The target is a Cupin 2 conserved barrel domain-containing protein from Roseobacteraceae.

Target sequence: MALNLIELLTAPDGQPFLDSSDVEFRSSNNDLMGKMARMSEPTSCRHMVFIELPAGFQSTTRVPDCDQIAVVLSGRLRIVATEGAVRSVQAGEVFRLPRAETSSHTLEVVGQETVTIMVVQA

Starting nanobody, numbered sequentially along the chain: DVQLVESGGGLVQPGGSLRLSCAASGRADDLVLFGWFRQAPGKEREFVVAIPPNGSTKDAVSLEGRFTISRDNAKNTVYLQINSLRPEDTAVYYCASSLTVNVRPVDRPRSYDYWGQGTLVTVSS

The two are predicted to dock like this:
Amino acid sequence: MALNLIELLTAPDGQPFLDSSDVEFRSSNNDLMGKMARMSEPTSCRHMVFIELPAGFQSTTRVPDCDQIAVVLSGRLRIVATEGAVRSVQAGEVFRLPRAETSSHTLEVVGQETVTIMVVQA
Amino acid sequence: DVQLVESGGGLVQPGGSLRLSCAASGRADDLVLFGWFRQAPGKEREFVVAIPPNGSTKDAVSLEGRFTISRDNAKNTVYLQINSLRPEDTAVYYCASSLTVNVRPVDRPRSYDYWGQGTLVTVSS
């Protein structure tokens, strides 16, 4: 089973679309991870924050001011992009919101549980 | 994981009506798109109707509105009401769904990640 990265992308025609791809893992050759560990390419980042979203939460429309990678730690949410694009995200899933005007979106909590997110910003 | 199970197929006479059901389980609460497709023997899988998250149904124009999709979110079930059945409606009917919907046409099988095993509808006198 592969780890999926859900991304809000920009198509060549300029339209937003939600897609996912597998995170690529390779055998580690560095001394820190040993031969049995597998790791992805490292990603630079500057800040990290934890966010709690209560049941019933719906954000206003947001445009990210930086590349953001988020991990849903608990609960379920929806990413609602422009032009009718929607993706459901649950605990354990990872999504990326690039810095771009086409990354305009809202976030909605699904169900009755609080959603907790770790957000890593570049 | 998502599982889709169709039911309600069977033998019907021309001019009759039939209601198919598709029960979703697993991560069913996260499904944002449902569609129905059908495949007659020797033909390619054909789009019938879809219901995206905004509730505005999309149907195949060639079917002249005889096919109606509806959704019961409390039961995680979608339905296909088939009216004025004709012999050419004989096919295996498939329920399909996805955790994602984009602006791309919902009438393409590639827009759907999950598929049921199908239920056979046979129209004969």
């Amino acid at each position: 089973m592969a780890l999926n990265l859900i991304e809000l992308l920009t198509a060549p025609d300029g339209q937003p679309f939600l897609d996912s791809s597998d995170v690529e893992f390779r055998s580690s050759n560095n001394d820190l991870m040993g031969k049995m560990a597998r790791m992805s390419e490292p990603t630079s980042c500057r800040h990290m924050v934890f966010i709690e979203l209560p049941a019933g939460f719906q954000s206003t429309t947001r445009v990210p001011d930086c590349d953001q990678i988020a991990v849903v730690l608990s609960g379920r949410l929806r990413i609602v992009a422009t032009e009718g694009a929607v993706r459901s995200v649950q605990a354990g899933e990872v999504f990326r919101l690039p810095r771009a005007e086409t990354s305009s979106h809202t976030l909605e909590v699904v169900g009755q549980e609080t959603v907790t997110i770790m957000v890593v910003q570049a | 994981d998502v599982q889709l199970v169709e039911s309600g197929g069977g033998l019907v006479q021309p001019g009759g009506s039939l209601r198919l059901s598709c029960a979703a389980s697993g991560r069913a609460d996260d499904l944002v798109l449902f569609g129905w497709f059908r495949q007659a023997p020797g033909k390619e899988r054909e789009f019938v109707v879809a219901i995206p998250p905004n509730g505005s149904t999309k149907d195949a124009v060639s079917l002249e509105g005889r096919f109606t999709i509806s959704r019961d979110n409390a039961k995680n079930t979608v339905y296909l009401q088939i009216n004025s059945l004709r012999p050419e409606d004989t096919a295996v009917y498939y329920c399909a769904s996805s955790l994602t919907v984009n602006v791309r046409p919902v009438d393409r099988p590639r827009s759907y990640d999950y598929w049921g095993q199908g239920t056979l509808v046979t129209v004969s006198s």

All structures and changes in binding described here are computed, not measured.

## Candidate 1: R27Y

The binder's R27, in CDR1, lies against the target's Q90 and forms a salt bridge with E93, though it also sits near the like-charged R87. With R27Y, the predicted grip on the target is far looser than before. The model finds no reliable placement for the binder. Tyrosine has no positive charge to offer E93, which may explain the loss.

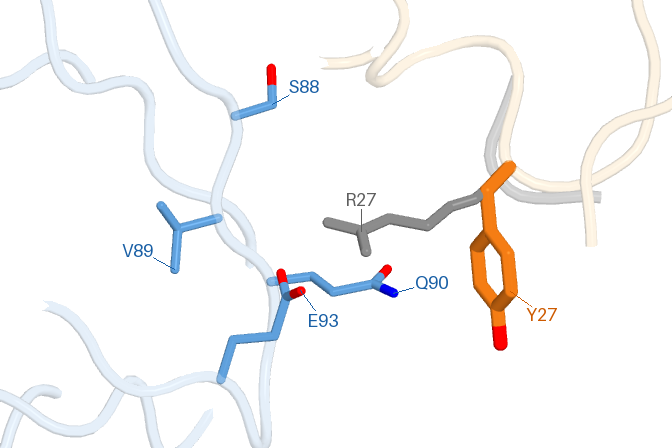
R27Y near the target's Q90 and E93, with the old side chain in gray, the new one in orange and target residues in blue. These views use one predicted model apiece and draw its polar contacts as dashes; the discussion ignores those that don't recur across predictions.

## Candidate 2: P52M

The binder's P52, in CDR2, has no lasting contact with the target. P52M appears to improve predicted binding and becomes the best design so far. Methionine makes no lasting contact either, so the interface doesn't explain the gain. Removing proline's backbone constraint may let the loop settle differently.

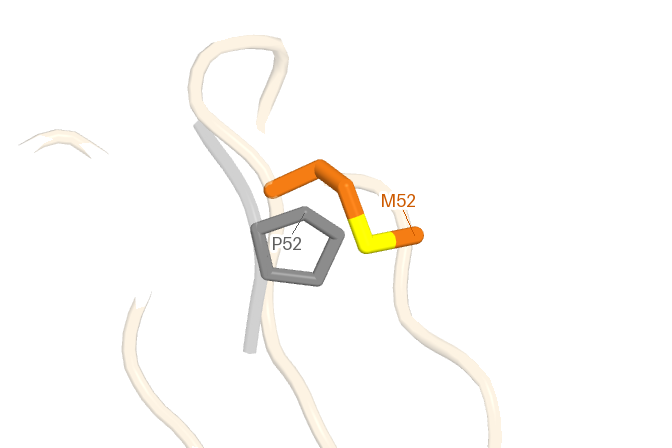
P52M, with no target residue close enough to be drawn.

## Candidate 3: T100M

In CDR3, T100 rests against the target's L18 and R87 and hydrogen-bonds to R87. What T100M does to predicted binding is essentially nothing, and threonine stays. Methionine touches both residues and also reaches D19, but gives up the hydrogen bond. The added contact may offset that loss.

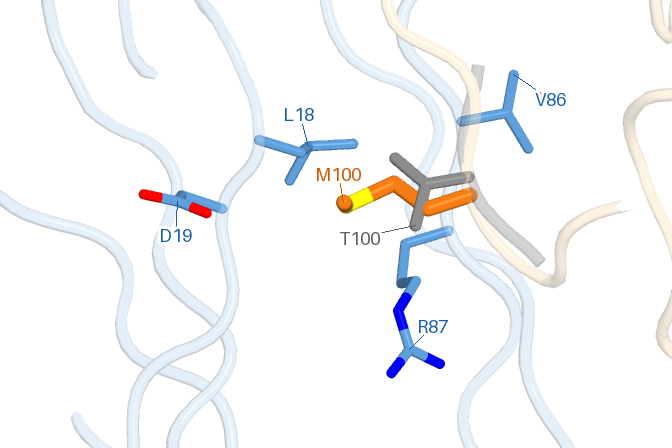
T100M beside the target's L18, D19 and R87.

## Candidate 4: D30F

The binder's D30, in CDR1, forms a salt bridge with the target's R76, touches S88 and hydrogen-bonds to its backbone. By the model's reckoning, D30F is a much weaker binder than the best design so far. Its position on the target becomes uncertain. Phenylalanine's side chain can make neither polar interaction, and probably crowds a spot suited to a small acid.

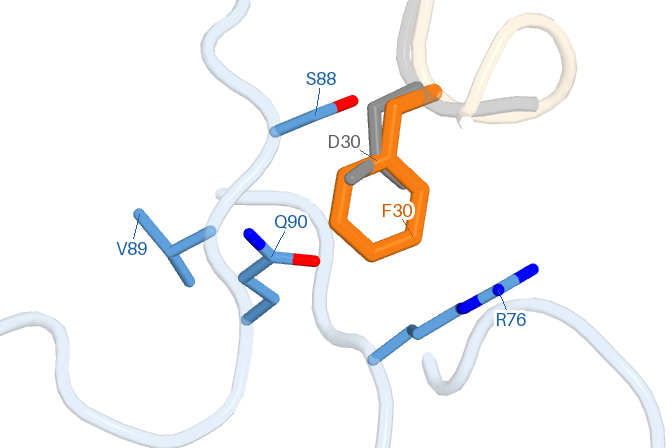
D30F near the target's R76 and S88.

## Candidate 5: V32E

V32, also in CDR1, nestles against the target's R78 and V86. In this model, V32E leaves the nanobody worse at binding. Yet glutamate keeps touching V86, forms a salt bridge with R78 and hydrogen-bonds to S88. These bonds may not repay the cost of pulling a charged group partly out of water.

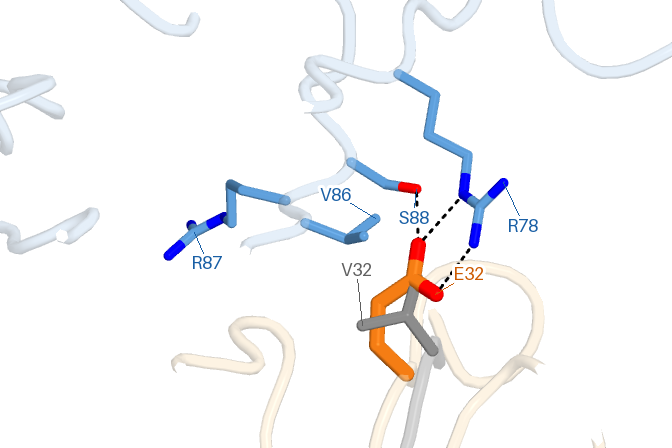
V32E among the target's R78, V86 and S88.

## Candidate 6: R27Y with M52 in place

R27Y returns, now on the design carrying P52M, again replacing the arginine that meets the target's Q90 and E93. This variant is predicted to bind far more loosely than the best design so far. Once more, no dependable complex emerges. Whatever M52 contributes, it doesn't seem to cover for the lost salt bridge.

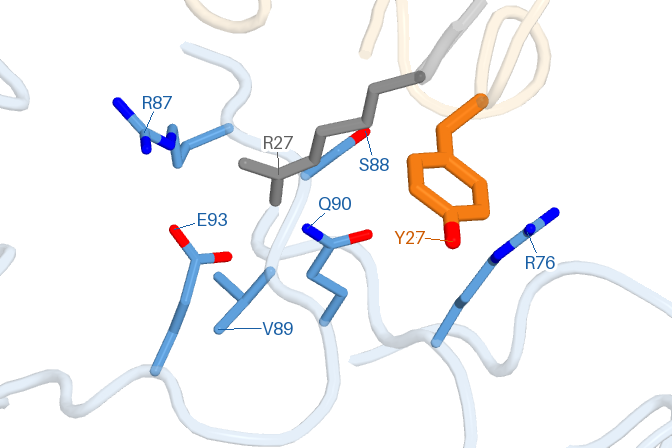
R27Y near the target's R87, Q90 and E93.

## Candidate 7: T100E

T100E puts an acid in place of the threonine that touches the target's L18 and hydrogen-bonds to R87. The modelled grip is looser than before. Glutamate still touches both and makes a salt bridge with R87, so the contacts alone don't explain the drop. Unlike threonine and methionine, it may be penalized for bringing negative charge close to the greasy L18 and acidic D19.

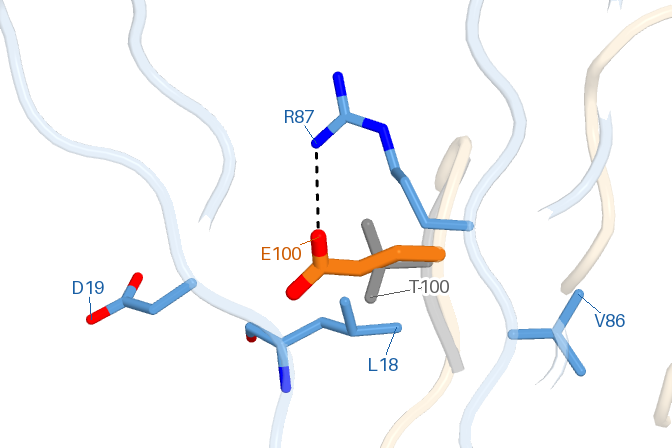
T100E beside the target's L18, D19 and R87.

## Candidate 8: P105R

The binder's P105, further along CDR3, makes no consistent contact with the target. P105R appears to strengthen predicted binding, so it joins P52M in the best design so far. The arginine lies against the target's F17, while the binder's V103 loses its contact with E83. Arginine's long chain and flat, charged tip suit an aromatic neighbor, though removing proline may also help by reshaping the loop.

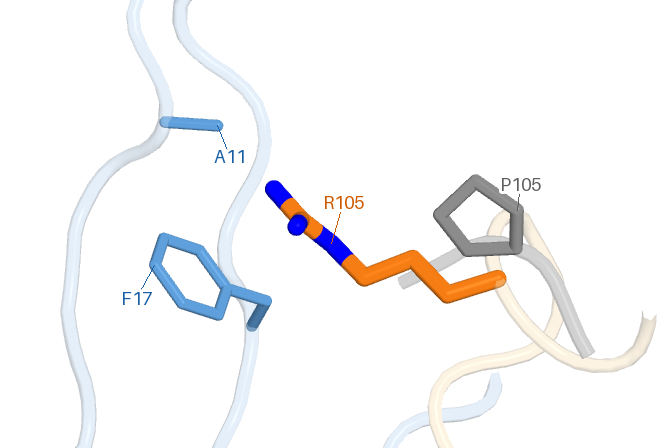
P105R near the target's A11 and F17, with the old binder laid onto the new pose.

## Candidate 9: R27H

R27H places histidine where arginine touches the target's Q90 and pairs with E93. The computed effect is a large reduction in binding. The model cannot settle on how the two proteins meet. Histidine is shorter and mostly uncharged at neutral pH, so it is probably a poor partner for E93.

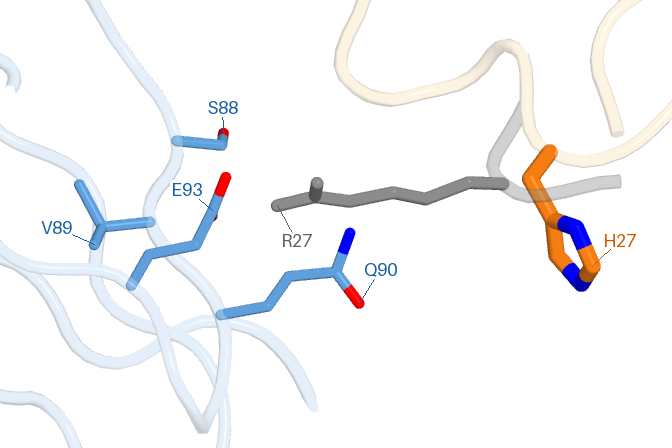
R27H near the target's Q90 and E93.

## Candidate 10: T100Y

T100Y swaps the small threonine beside the target's L18 and R87 for an aromatic ring. The model rates this variant a much weaker binder than the best design so far. It yields no trustworthy arrangement to inspect. Since flexible methionine is tolerated here, the likely trouble is the ring's rigid bulk.

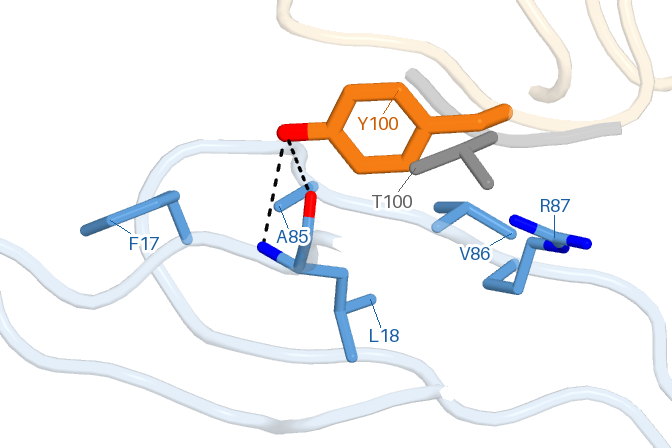
T100Y near the target's F17, L18 and R87.

## Candidate 11: R27L

R27L puts a purely hydrophobic side chain in place of the arginine contacting the target's Q90 and E93. In this model, it leaves the nanobody far worse at binding. Leucine makes no sustained contact with the target, although the binder's V32 regains a contact with V86. A short, greasy side chain seems to have little to offer this polar patch.

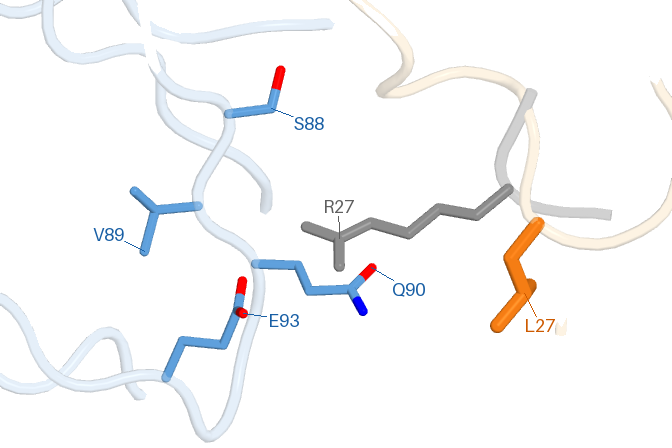
R27L near the target's Q90 and E93.

## Candidate 12: R27T

R27T trades the same arginine, with its reach to the target's Q90 and E93, for a small polar residue. The variant is expected to bind much more loosely, and its placement is unreliable. Threonine can hydrogen-bond, but like tyrosine, histidine and leucine, it lacks arginine's combination of length and positive charge. That combination is probably what the position needs.

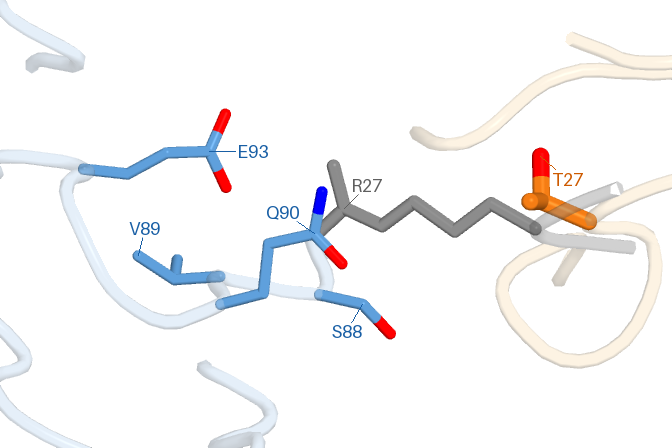
R27T near the target's Q90 and E93.

## Candidate 13: R104Y

In the best design so far, R104 of CDR3 forms a salt bridge with the target's D13. With R104Y, the predicted grip is far looser than before. No convincing bound structure appears. Tyrosine cannot replace the charge pairing, which suggests that this part of the loop relies on a basic side chain.

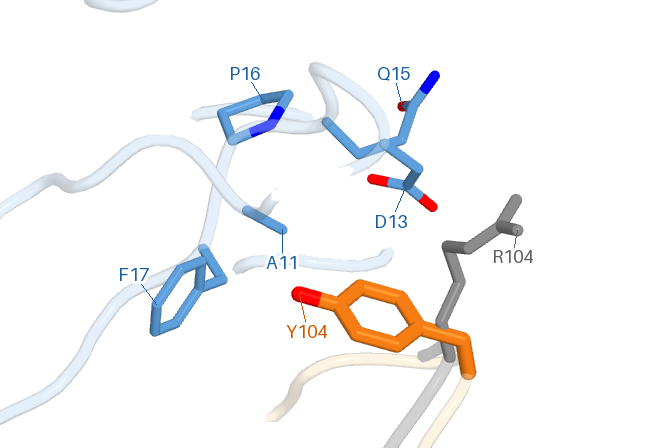
R104Y near the target's D13, Q15 and F17.

## Candidate 14: P53Y

The binder's P53, in CDR2, touches the target's V86 in the starting design but has no stable contact in the best design so far. P53Y appears to improve modelled binding and is carried forward alongside P52M and P105R. Tyrosine lies against the target's R78 and V86. Its ring plausibly suits both, offering a flat face to the arginine and a nonpolar surface to the valine.

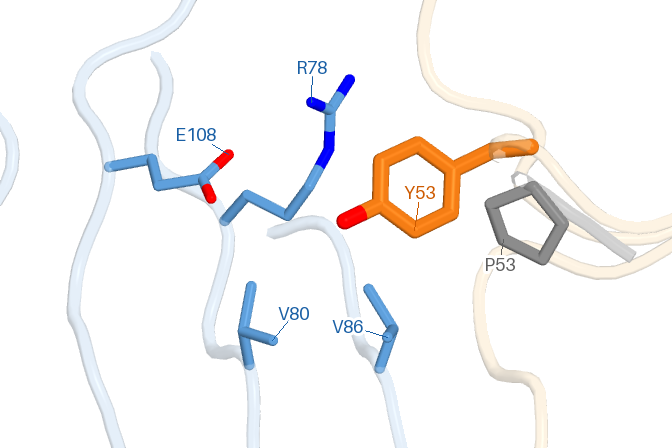
P53Y near the target's R78, V80 and V86.

## Candidate 15: L99T

L99, in CDR3, leans on the target's R87 and shares a backbone-to-backbone hydrogen bond with S88. What L99T does to predicted binding is reduce it. The backbone bond survives, but the contact with R87 disappears. Threonine is probably too short to cover the nonpolar stretch of that arginine as leucine does.

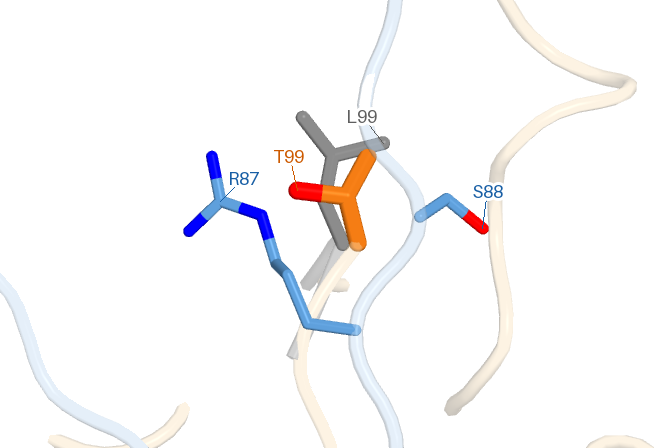
L99T beside the target's R87 and S88.

## Candidate 16: R108N

The binder's R108, in CDR3, has no regular contact with the target. By the model's reckoning, R108N binds about as well as the best design so far, and it is not kept. Asparagine also stays clear of the target, while the binder's T100 loses its packing against R87. This arginine has no partner across the interface, which may be why it is replaceable.

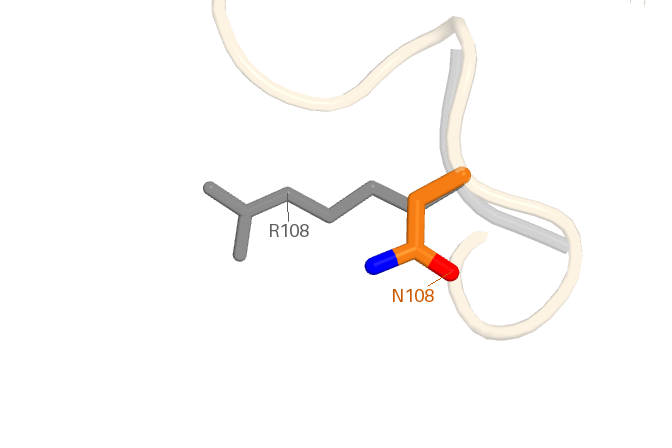
R108N, with no target residue close enough to be drawn.

## Candidate 17: N54D

N54, in CDR2, makes no persistent contact with the target. In this model, N54D leaves the nanobody no better or worse at binding, and asparagine stays. Aspartate finds no partner either, so the added charge probably has little to act on.

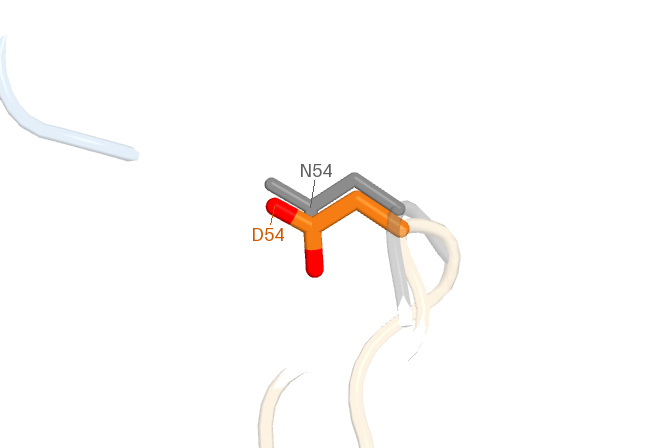
N54D, with no target residue close enough to be drawn.

## The resulting design

The best design overall is P52M + P53Y + P105R. It is predicted to bind far better than the starting nanobody, and the model is confident about its interface.

Final sequence: DVQLVESGGGLVQPGGSLRLSCAASGRADDLVLFGWFRQAPGKEREFVVAIMYNGSTKDAVSLEGRFTISRDNAKNTVYLQINSLRPEDTAVYYCASSLTVNVRRVDRPRSYDYWGQGTLVTVSS

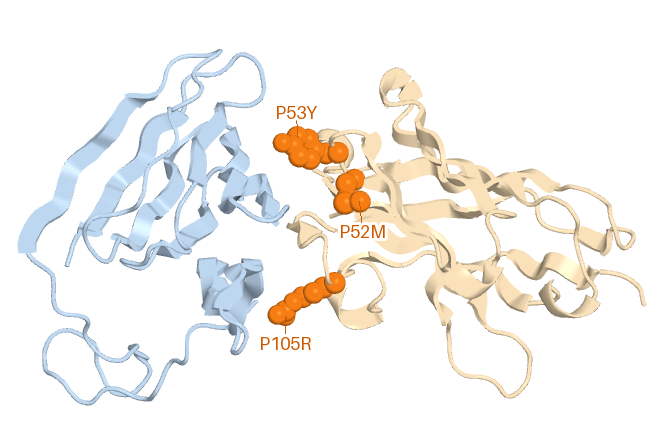
The whole final complex, with the target in pale blue, the binder in pale orange and the side chains that differ from the start as orange spheres.

## What this target wants

The predictions favor a binder that pairs with an exposed strand of the target. The binder's L99, V101 and V103 form backbone hydrogen bonds with the target's S88, V86 and, in the adjoining loop, G84, while N102 touches F17 and L18 and bonds to the L18 backbone. Along this stretch, leucine is preferred to threonine at 99, where it covers the target's R87. Position 100 accepts threonine or methionine, both uncharged and without a ring.

Around that core, the model favors keeping the binder's existing charge pairs: R27 with the target's E93, D30 with R76, and R104 with an acid, which is D13 earlier on and E83 in the final complex. It also favors an aromatic residue at 53 against the target's R78 and V86, and arginine at 105 against F17. Methionine is preferred to proline at 52 for reasons the contacts don't reveal, and the mutations tried at 54 and 108 make little difference.

The changes to avoid, by these predictions, are uncharged replacements at binder positions 27, 30 and 104, a bulky ring at 100, and glutamate at 32 or 100. Both glutamates gain a salt bridge with a target arginine and still lower predicted binding, so a nearby opposite charge is not reason enough to add one.